# Nanobody design against a Serpula lacrymans gag domain protein

The target is the retrotransposon gag domain-containing protein from Serpula lacrymans var. lacrymans.

Target sequence: MSNAAASKPTKFGQIVSFDGMPDQANRWILSAKAYFDINDTIYDLDKKKVFEALSHMEEGAALAWKETKLTEYTGLGKYPKWADFKTDFNGTFITANIKGRKEERGKKVEEANHPQQYN

Starting nanobody binder, numbered sequentially along the chain: QVQLVESGGGSVQAGGSLRLSCAASGYVFDIDLMAWFRQAPGKGDERVAVISVAVGLTNYADSVKGRFTISQDNAKNTVYLQMNSLKPEDTALYYCASRYDDEYNKKYQNWGQGTQVTVSS

Predicted structure:
């Protein structure tokens, strides 16, 4: 566990929270994957990766999605493979948003200083 | 085909420092992880440090935490291992490895030939 000292240069931090903002989604899921890859002695089962990722979804659209997925997984009696979870996440937060959904909202989405890579 | 070439090994007294380099060349575009391993006489291989190339997250073996630092230079396709407070137990052949992102195979596919590090008492 790291307090506020989960500093950028040490690379020992935990997965940050995801609130469902599409412009953060790709960076977030790539960071989660990297975290599991470098901690592979802990995350040696896909269900551990899925559970850990879901545990960081506590606000916004991410929380709603988490609740939907937990209901689904309970109905199936198992967690998905990480690859399938990642595909589902990408389809929900990255691909669906990119496919040209019109977002005519009366507000700016977020600060101009938070760049997001969609490519 | 990726080629990995290590450098920076040598002999040093206990308490000293060395910096190893691992230069990657060839088809480097899909490398997911880079890591440093070591093979000491009479011991098995140990992964001492690993870095996620795209994200920059790192991890270390307990035996080297706080003493070794892995880093990368994106422009040179090179990773480094800064080794401080060296102990005789750190004496080993050090070699780097790389892994492509492959959902079905999490093994390292490319290995360097290694550079010797010798730490005297």
């Amino acid at each position: 566990m790291s307090n506020a000292a989960a500093s950028k240069p040490t690379k020992f931090g935990q997965i940050v929270s995801f609130d469902g903002m599409p412009d953060q989604a790709n960076r977030w899921i790539l960071s989660a994957k990297a975290y599991f890859d470098i901690n592979d002695t802990i995350y040696d089962l896909d269900k551990k990766k899925v559970f850990e990722a879901l545990s960081h979804m506590e606000e916004g659209a991410a929380l709603a999605w988490k609740e939907t997925k937990l209901t689904e997984y309970t109905g199936l009696g198992k967690y998905p493979k990480w690859a399938d979870f990642k595909t589902d996440f990408n389809g929900t937060f990255i691909t669906a948003n990119i496919k040209g959904r019109k977002e005519e909202r009366g507000k700016k989405v977020e600060e101009a200083n938070h760049p997001q890579q969609y490519n | 085909q990726v080629q990995l070439v290590e450098s920076g090994g040598g002999s040093v007294q206990a308490g000293g420092s060395l910096r190893l380099s691992c230069a990657a060349s060839g088809y480097v575009f899909d490398i997911d992880l880079m890591a440093w391993f070591r093979q000491a006489p009479g011991k098995g291989d140990e992964r001492v440090a690993v870095i996620s190339v795209a994200v920059g997250l790192t991890n270390y073996a307990d035996s080297v935490k706080g003493r070794f630092t892995i880093s990368q230079d994106n422009a040179k396709n090179t990773v480094y291992l800064q080794m401080n407070s060296l102990k005789p137990e750190d004496t080993a052949l050090y070699y780097c490895a790389s892994r492509y992102d492959d959902e079905y195979n999490k093994k390292y596919q490319n290995w360097g030939q290694g550079t010797q590090v010798t730490v005297s008492s």

Every structure and outcome here comes from computational prediction, and none has been measured.

## Step 1

The binder's S52, in CDR2, grazes target A34 and I38, while its G56 has no steady contact. How does S52D/G56S affect the predicted favourability of binding?

Result: It goes down, and the starting design remains the current lead. The variant has no reliable docked position. A charge beside a nonpolar patch may be costly, as may losing glycine's backbone freedom.

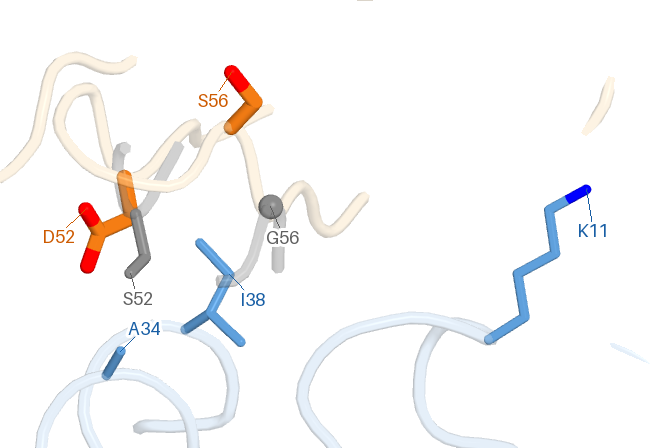
S52D/G56S with target K11, A34 and I38; in close-ups the old side chain is gray, the new one orange and the target's residues blue. In every panel, a dashed line is a polar contact in that particular model; the description keeps to bonds found in a majority of the models.

## Step 2

Binder L57, in CDR2, rests against the target's helical A34, Y35 and I38. N105, in CDR3, makes no lasting contact. Could L57R/N105V boost affinity?

Result: No, predicted binding falls, and the pair is dropped. The placement becomes uncertain. Arginine plausibly suits this nonpolar surface poorly, although N105V may share the blame.

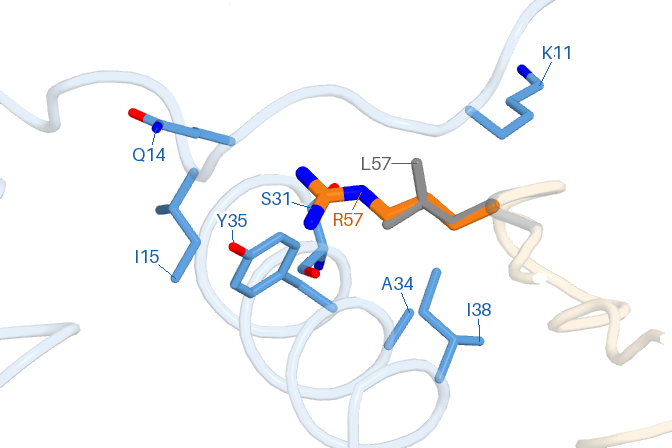
L57R, laid onto the earlier pose, with target K11, A34, Y35 and I38.

## Step 3

Binder S52 lightly touches target A34 and I38, and G56 holds nothing steadily. Would S52R/G56E strengthen the binder's grip?

Result: No, the modelled grip is far weaker, and the current lead stands. No dependable pose emerges. Both charges have now fared badly at position 52, suggesting a preference for a small neutral residue, but both variants also lose G56.

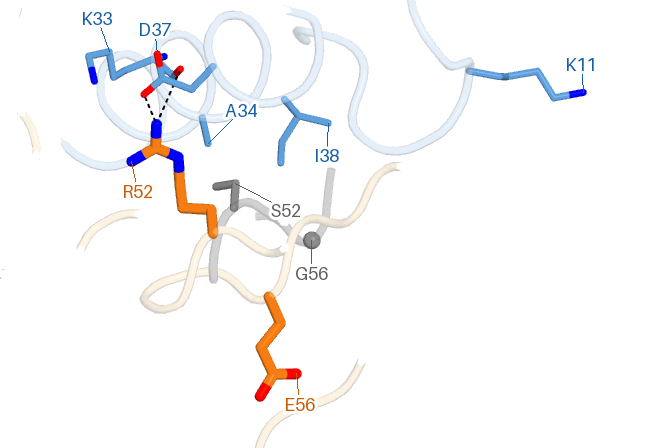
S52R/G56E with target K33, A34, D37 and I38.

## Step 4

In the binder's CDR3, R99 forms a salt bridge with target D37 and lies near the like-charged target K33, which pairs with binder D101. Does R99N/D101H strengthen the hold on the target?

Result: No, predicted binding gets weaker, so neither replacement is kept. The complex cannot be placed with confidence. Removing both charged partners of this helix probably costs more than relieving the repulsion gains.

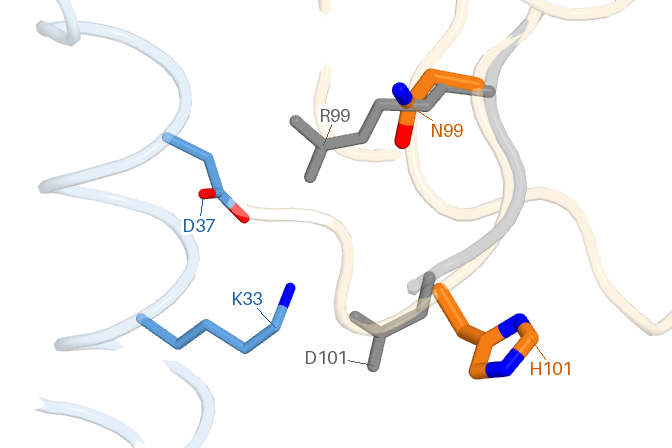
R99N/D101H, laid onto the earlier pose, with target K33 and D37.

## Step 5

Binder V55, in CDR2, lies against target S31 and A34. E103, in CDR3, only brushes target A83 on another helix. How does V55W/E103D alter the interaction?

Result: The predicted interaction is enhanced, and this becomes the current lead. The pose shifts, and W55 covers target R27 and L30 as well as S31 and A34. D103 meets target K33 and A83 and forms a salt bridge with K86, while binder Y104 settles against A83. The broad ring and the new charge pair could each contribute.

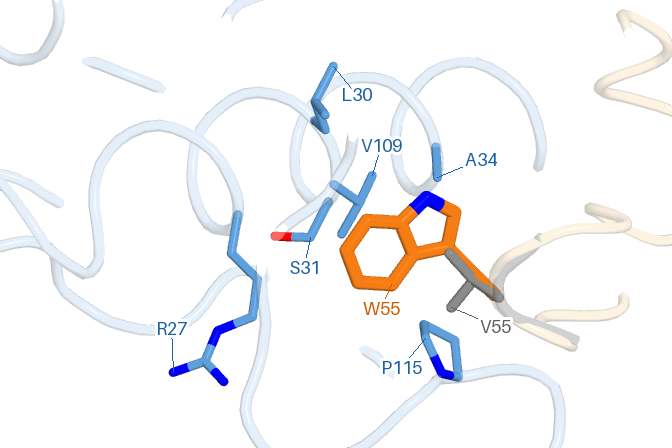
V55W, with the old binder laid onto the new pose, beside target R27, L30, S31 and A34.

## Step 6

Binder R99 pairs with target D37, and D103 touches target K33 and A83 while pairing with K86. What consequence does R99P/D103Q have for binding?

Result: Predicted binding becomes much weaker, and the variant is discarded. It has no convincing pose. Neither new residue can form a salt bridge, and proline may also distort the base of CDR3.

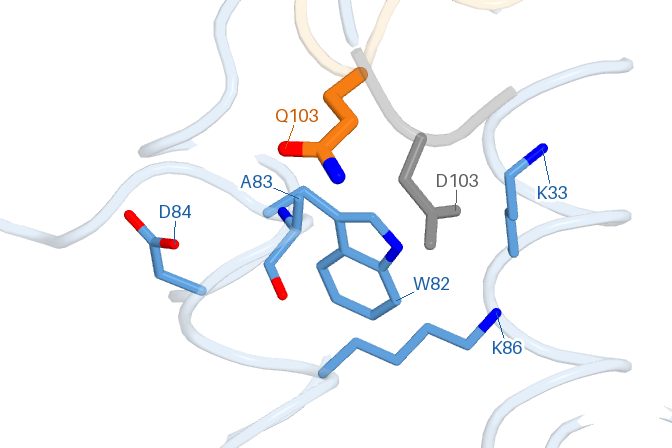
D103Q, laid onto the earlier pose, with target K33, W82, A83 and K86.

## Step 7

Binder A54 has no steady contact, W55 spans target R27, L30, S31 and A34, and D103 pairs with target K86. How does A54L/W55V/D103E affect the favourability of binding?

Result: It goes down in the prediction, so the current lead stays. The pose moves, V55 reaches only target S31 and A34, and E103 touches A83 without the salt bridge. L54 finds no steady partner. Undoing step 5 is the likely cause, which supports W55 and D103 as a pair.

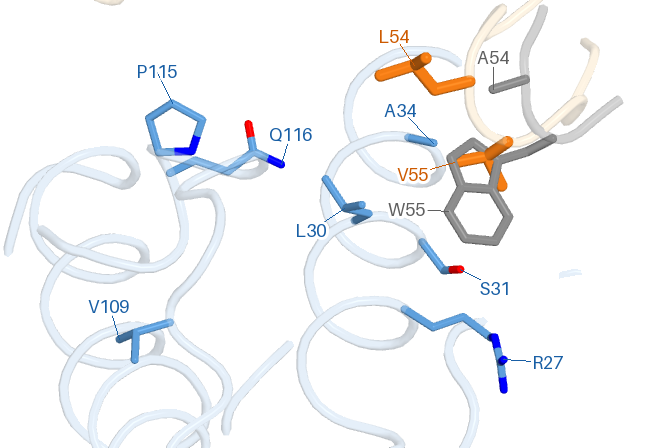
A54L/W55V with target R27, L30, S31 and A34.

## Step 8

In the binder's CDR2, S52 skims target A34 and I38, T58 skims I38, and A54 stays clear. Could S52P/A54D/T58I raise affinity?

Result: No, it is expected to reduce binding sharply, and nothing is carried forward. The docking is unreliable. Proline may bend CDR2 out of shape, and position 52 has again changed in a weaker variant, but the replacements cannot be judged separately.

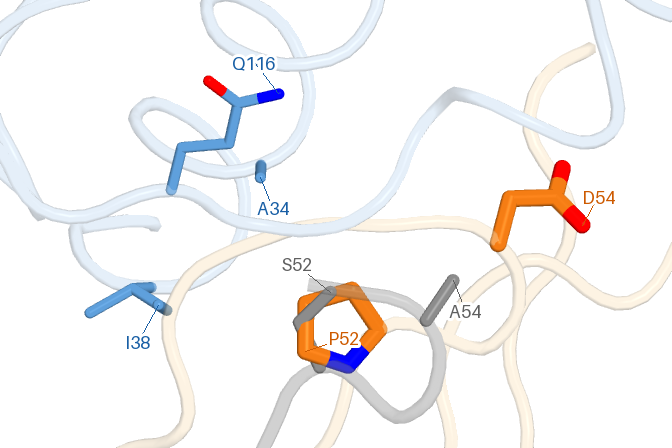
S52P/A54D with target A34, I38 and Q116.

## Step 9

Binder A54 lacks a steady partner, and T58 makes only glancing contact with target I38. Would A54K/T58E tighten the grip?

Result: Yes, it strengthens predicted binding and gives a new current lead. K54 has no steady contact, and E58 grazes target F12 and I38. Binder D103 now also lies against target K86, while binder N59 loses a hydrogen bond to target N39. These small changes do not clearly explain the gain.

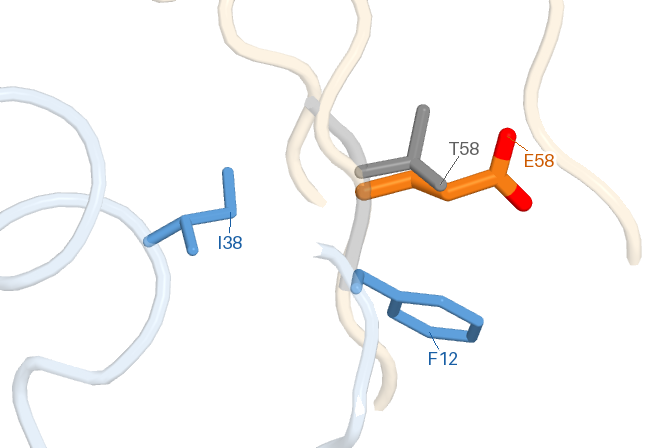
T58E with target F12 and I38.

## Step 10

Binder D32, in CDR1, pairs with target K33 but sits near the like-charged D37. R99 does the reverse, and I51 brushes target I38. Does D32S/I51L/R99K strengthen the hold?

Result: No, computed binding stays roughly where it was, and the current lead is retained. S32 and K99 have no steady contacts, L51 still brushes target I38, and binder D103 leaves target K33. Lost attraction and lost repulsion may cancel. Neither salt bridge appears essential while binder D101 remains.

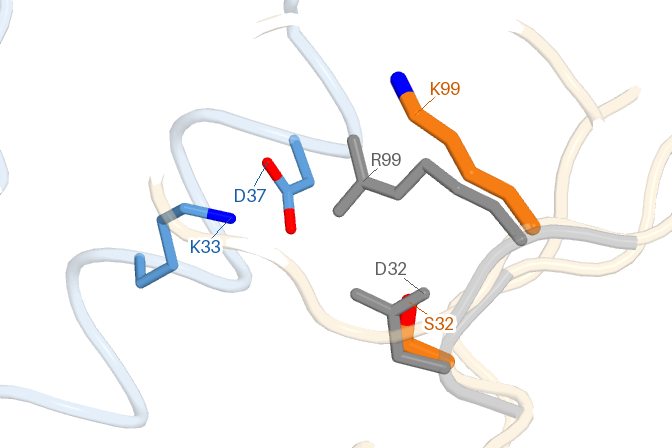
D32S/R99K with target K33 and D37.

## Step 11

Binder V50 and N59, in CDR2, both press on target I38, and N59 hydrogen-bonds to its backbone. How does V50L/N59H alter the interaction?

Result: The modelled interaction is greatly diminished, and the pair is dropped. Both new residues still touch target I38, but the backbone hydrogen bond disappears, as does the salt bridge from binder D32 to target K33. Asparagine's amide may have a geometry that histidine cannot match, and leucine may add crowding.

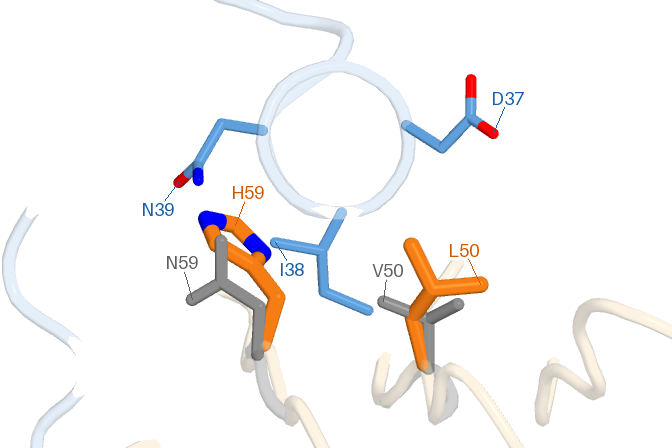
V50L/N59H, with the old binder laid onto the new pose, beside target D37, I38 and N39.

## Step 12

In the binder's CDR3, Y104 leans on target A83 and K107 has no lasting contact. What consequence does Y104N/K107D have for binding?

Result: Essentially none is predicted, and the current lead stays. N104 only grazes target A83, and D107 has no steady partner. Binder D32 loses its salt bridge with target K33, and binder D101 comes near target D37. The tyrosine contact and that salt bridge both seem dispensable here.

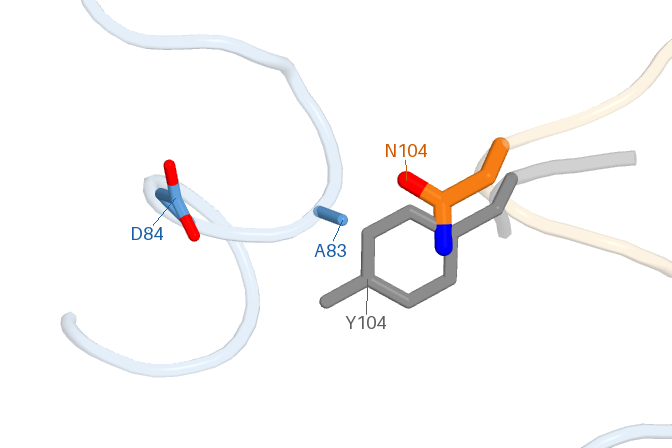
Y104N with target A83 and D84.

## Step 13

Binder L57 contacts target G13, A34 and I38. D103 touches target K33, A83 and K86, pairing with the last, and Y104 rests on A83. How does L57Y/D103W/Y104M affect the favourability of binding?

Result: It drops steeply in the prediction, and the variant is set aside. No trustworthy pose remains. Trading the aspartate that pairs with target K86 for a bulky neutral ring is a plausible cause, so this says little about tyrosine at 57 alone.

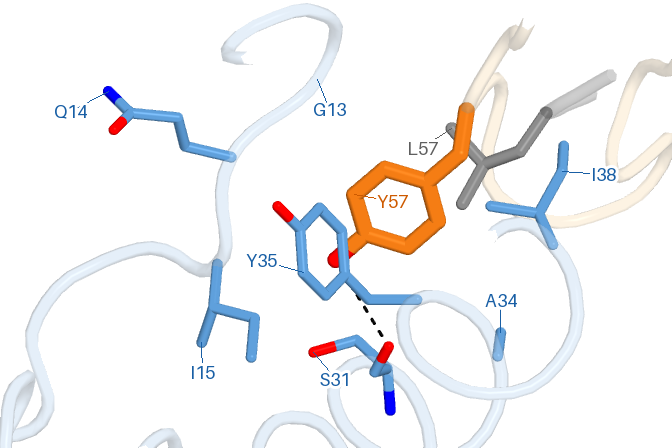
L57Y with target G13, A34, Y35 and I38.

## Step 14

Binder V28 and D30, in CDR1, have no steady contact with the target. Could V28T/D30N boost affinity?

Result: No, predicted binding stays about level, and the current lead is unchanged. Neither new residue engages the target, although binder N59 stops packing against target I38. These positions probably tolerate mild changes because they lie outside the interface.

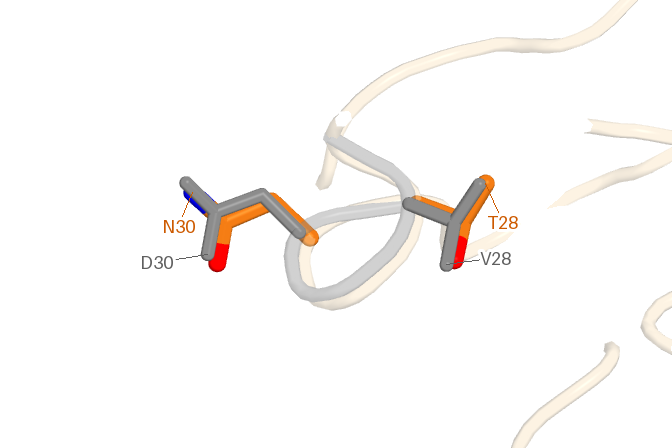
V28T/D30N, with no target residue close enough to be drawn.

## Step 15

Binder S52 grazes target A34 and I38, N59 touches I38 and bonds to its backbone, and K106, in CDR3, sits near the like-charged target K49. Would S52W/N59Y/K106S strengthen the grip?

Result: No, it weakens the predicted grip, and none of these is kept. W52 contacts target F12, A34, D37 and I38 and hydrogen-bonds to D37. Y59 touches F12 and I38, and S106 hydrogen-bonds to K49.

However, the pose shifts, binder W55 and L57 both leave target A34, and the bond to the I38 backbone passes from position 59 to binder R47. The large rings seem to gain contacts by displacing established ones.

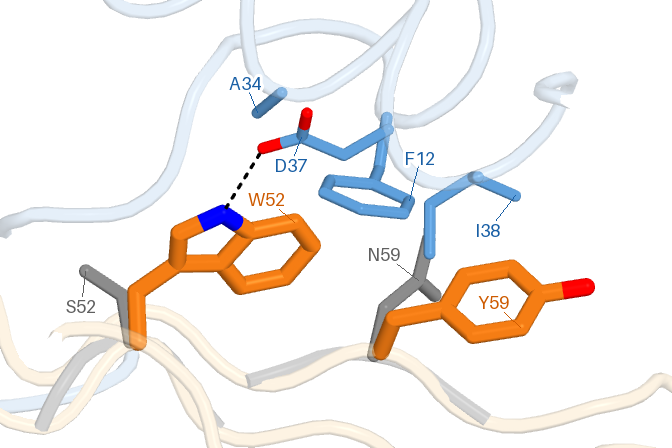
S52W/N59Y, with the old binder laid onto the new pose, beside target F12, A34, D37 and I38.

## Step 16

Binder W55 covers target L30, S31 and A34, while N59 touches target I38 and bonds to its backbone. Does W55H/N59M strengthen the hold?

Result: No, predicted binding gets far weaker, and the current lead stands. The binder's position becomes uncertain. Histidine offers less surface than tryptophan and methionine lacks asparagine's amide, so both ends of the CDR2 contact may loosen.

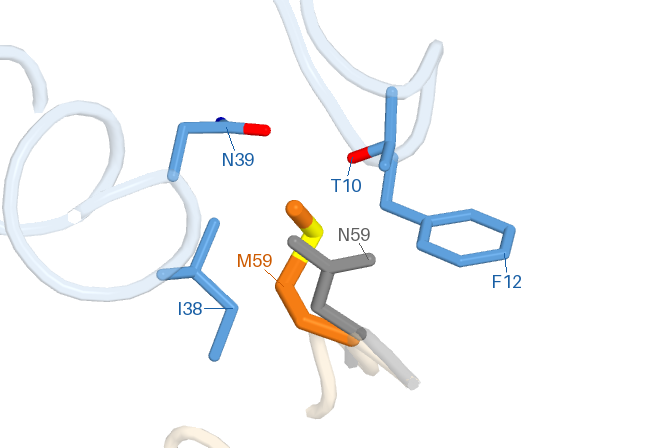
N59M, laid onto the earlier pose, with target T10, F12, I38 and N39.

## Step 17

Binder F29 and K107 have no steady contacts, while D32 pairs with target K33 close to the like-charged D37. How does F29D/D32G/K107D alter the interaction?

Result: The computed interaction is enhanced, making this the current lead. None of the new residues contacts the target steadily. Binder D101 approaches target D37, binder N59 stops packing against target I38, and binder D103 leaves target K33. The contacts do not explain the gain. Since removing D32 and adding D107 each appeared in level variants, a change in CDR1 shape is one possibility.

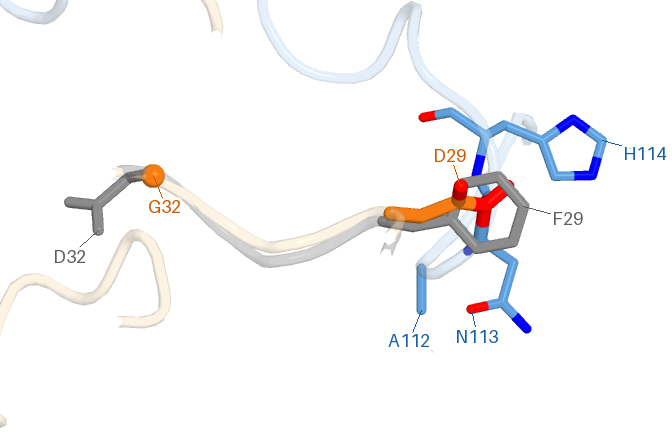
F29D/D32G, with the old binder laid onto the new pose, beside target A112, N113 and H114.

## Step 18

Binder V50 sits against target I38, and Y104 against target A83. What consequence does V50K/Y104E have for binding?

Result: Predicted binding becomes weaker, so the pair is dropped. K50 touches target I38, bonds to its backbone and pairs with D40, while E104 still meets A83. The pose moves, and binder N59 regains packing on I38. But binder L57 leaves target G13, and binder D101 and K106 lose their salt bridges with target K33 and D46. As in step 11, a larger residue at 50 may disturb the fit.

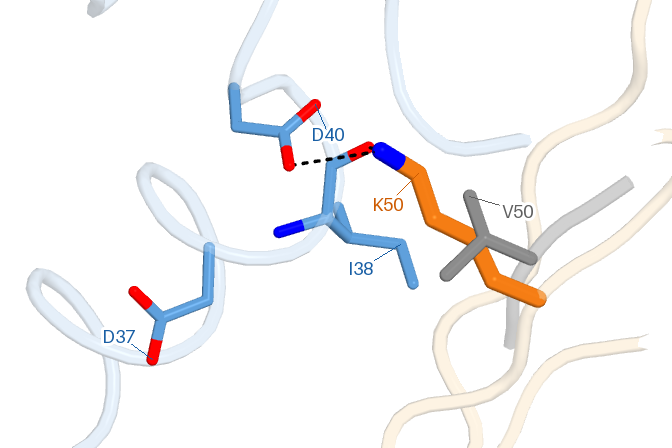
V50K with target D37, I38 and D40.

## Step 19

Binder D30 has no lasting contact, and L57 lies between the target's loop residues K11 and G13 and its helical A34 and I38. How does D30N/L57W affect the favourability of binding?

Result: It goes up in the prediction, and the variant becomes the current lead. The pose shifts, and W57 keeps leucine's partners while adding target F12 and Y35. N30 has no steady contact and belonged to a level variant in step 14, so tryptophan is the likelier contributor. Its broad ring appears to fill the space between loop and helix.

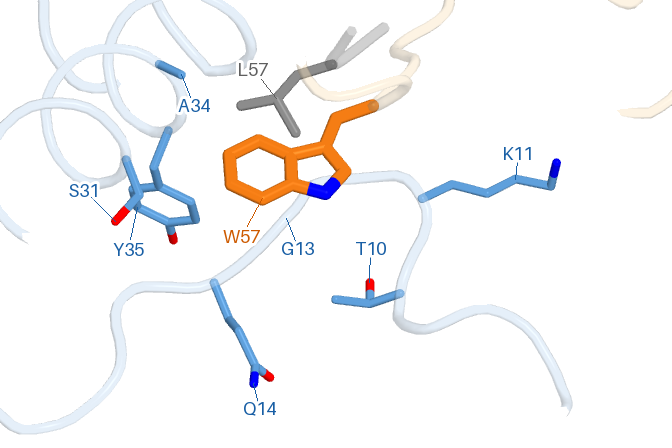
L57W with target K11, G13, A34 and Y35.

## The final design

The design from step 19 is the best overall, with a confidently modelled interface and far better predicted binding than the start. It carries F29D, D30N, D32G, A54K, V55W, L57W, T58E, E103D and K107D.

Final sequence: QVQLVESGGGSVQAGGSLRLSCAASGYVDNIGLMAWFRQAPGKGDERVAVISVKWGWENYADSVKGRFTISQDNAKNTVYLQMNSLKPEDTALYYCASRYDDDYNKDYQNWGQGTQVTVSS

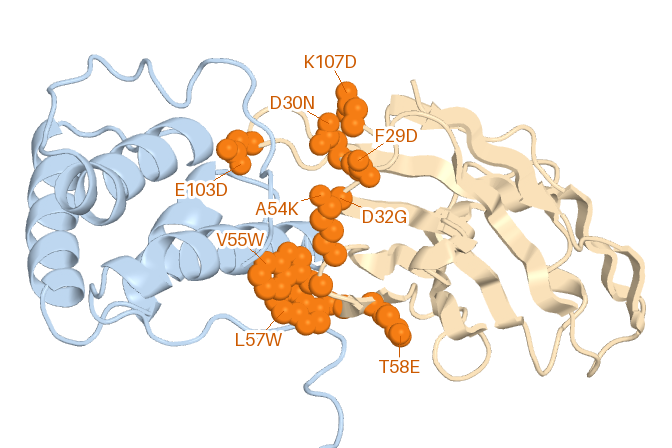
The whole final complex, with the target pale blue, the binder pale orange and side chains that differ from the start as orange spheres.

## What this target wants

The predictions favor broad hydrophobic cover from CDR2. Binder W55 lies over target R27, L30, S31 and A34, and W57 joins the K11 to G13 loop with A34, Y35 and I38. Around target I38 they favor compact residues: valine at binder 50, serine at 52 and asparagine at 59, which bonds to the target backbone. Binder E58 adds a backbone-to-backbone hydrogen bond with target K11.

Complementary charges line the rest of the modelled interface. Binder D103 pairs with target K86, D101 with K33, R99 with D37 and D40, K106 with D46, and framework R47 with D40. Aspartate at 103 has the most support, while R99, Y104 and the CDR1 positions 28, 30 and 32 allow some change.

The predictions disfavor enlarging binder 50 or 52, replacing N59, shrinking W55, placing arginine at 57, introducing proline at 52 or 99, and removing the charge at 101 or 103. Each of these came with other replacements, so the evidence concerns combinations. New contacts are also to be treated cautiously when they displace established ones.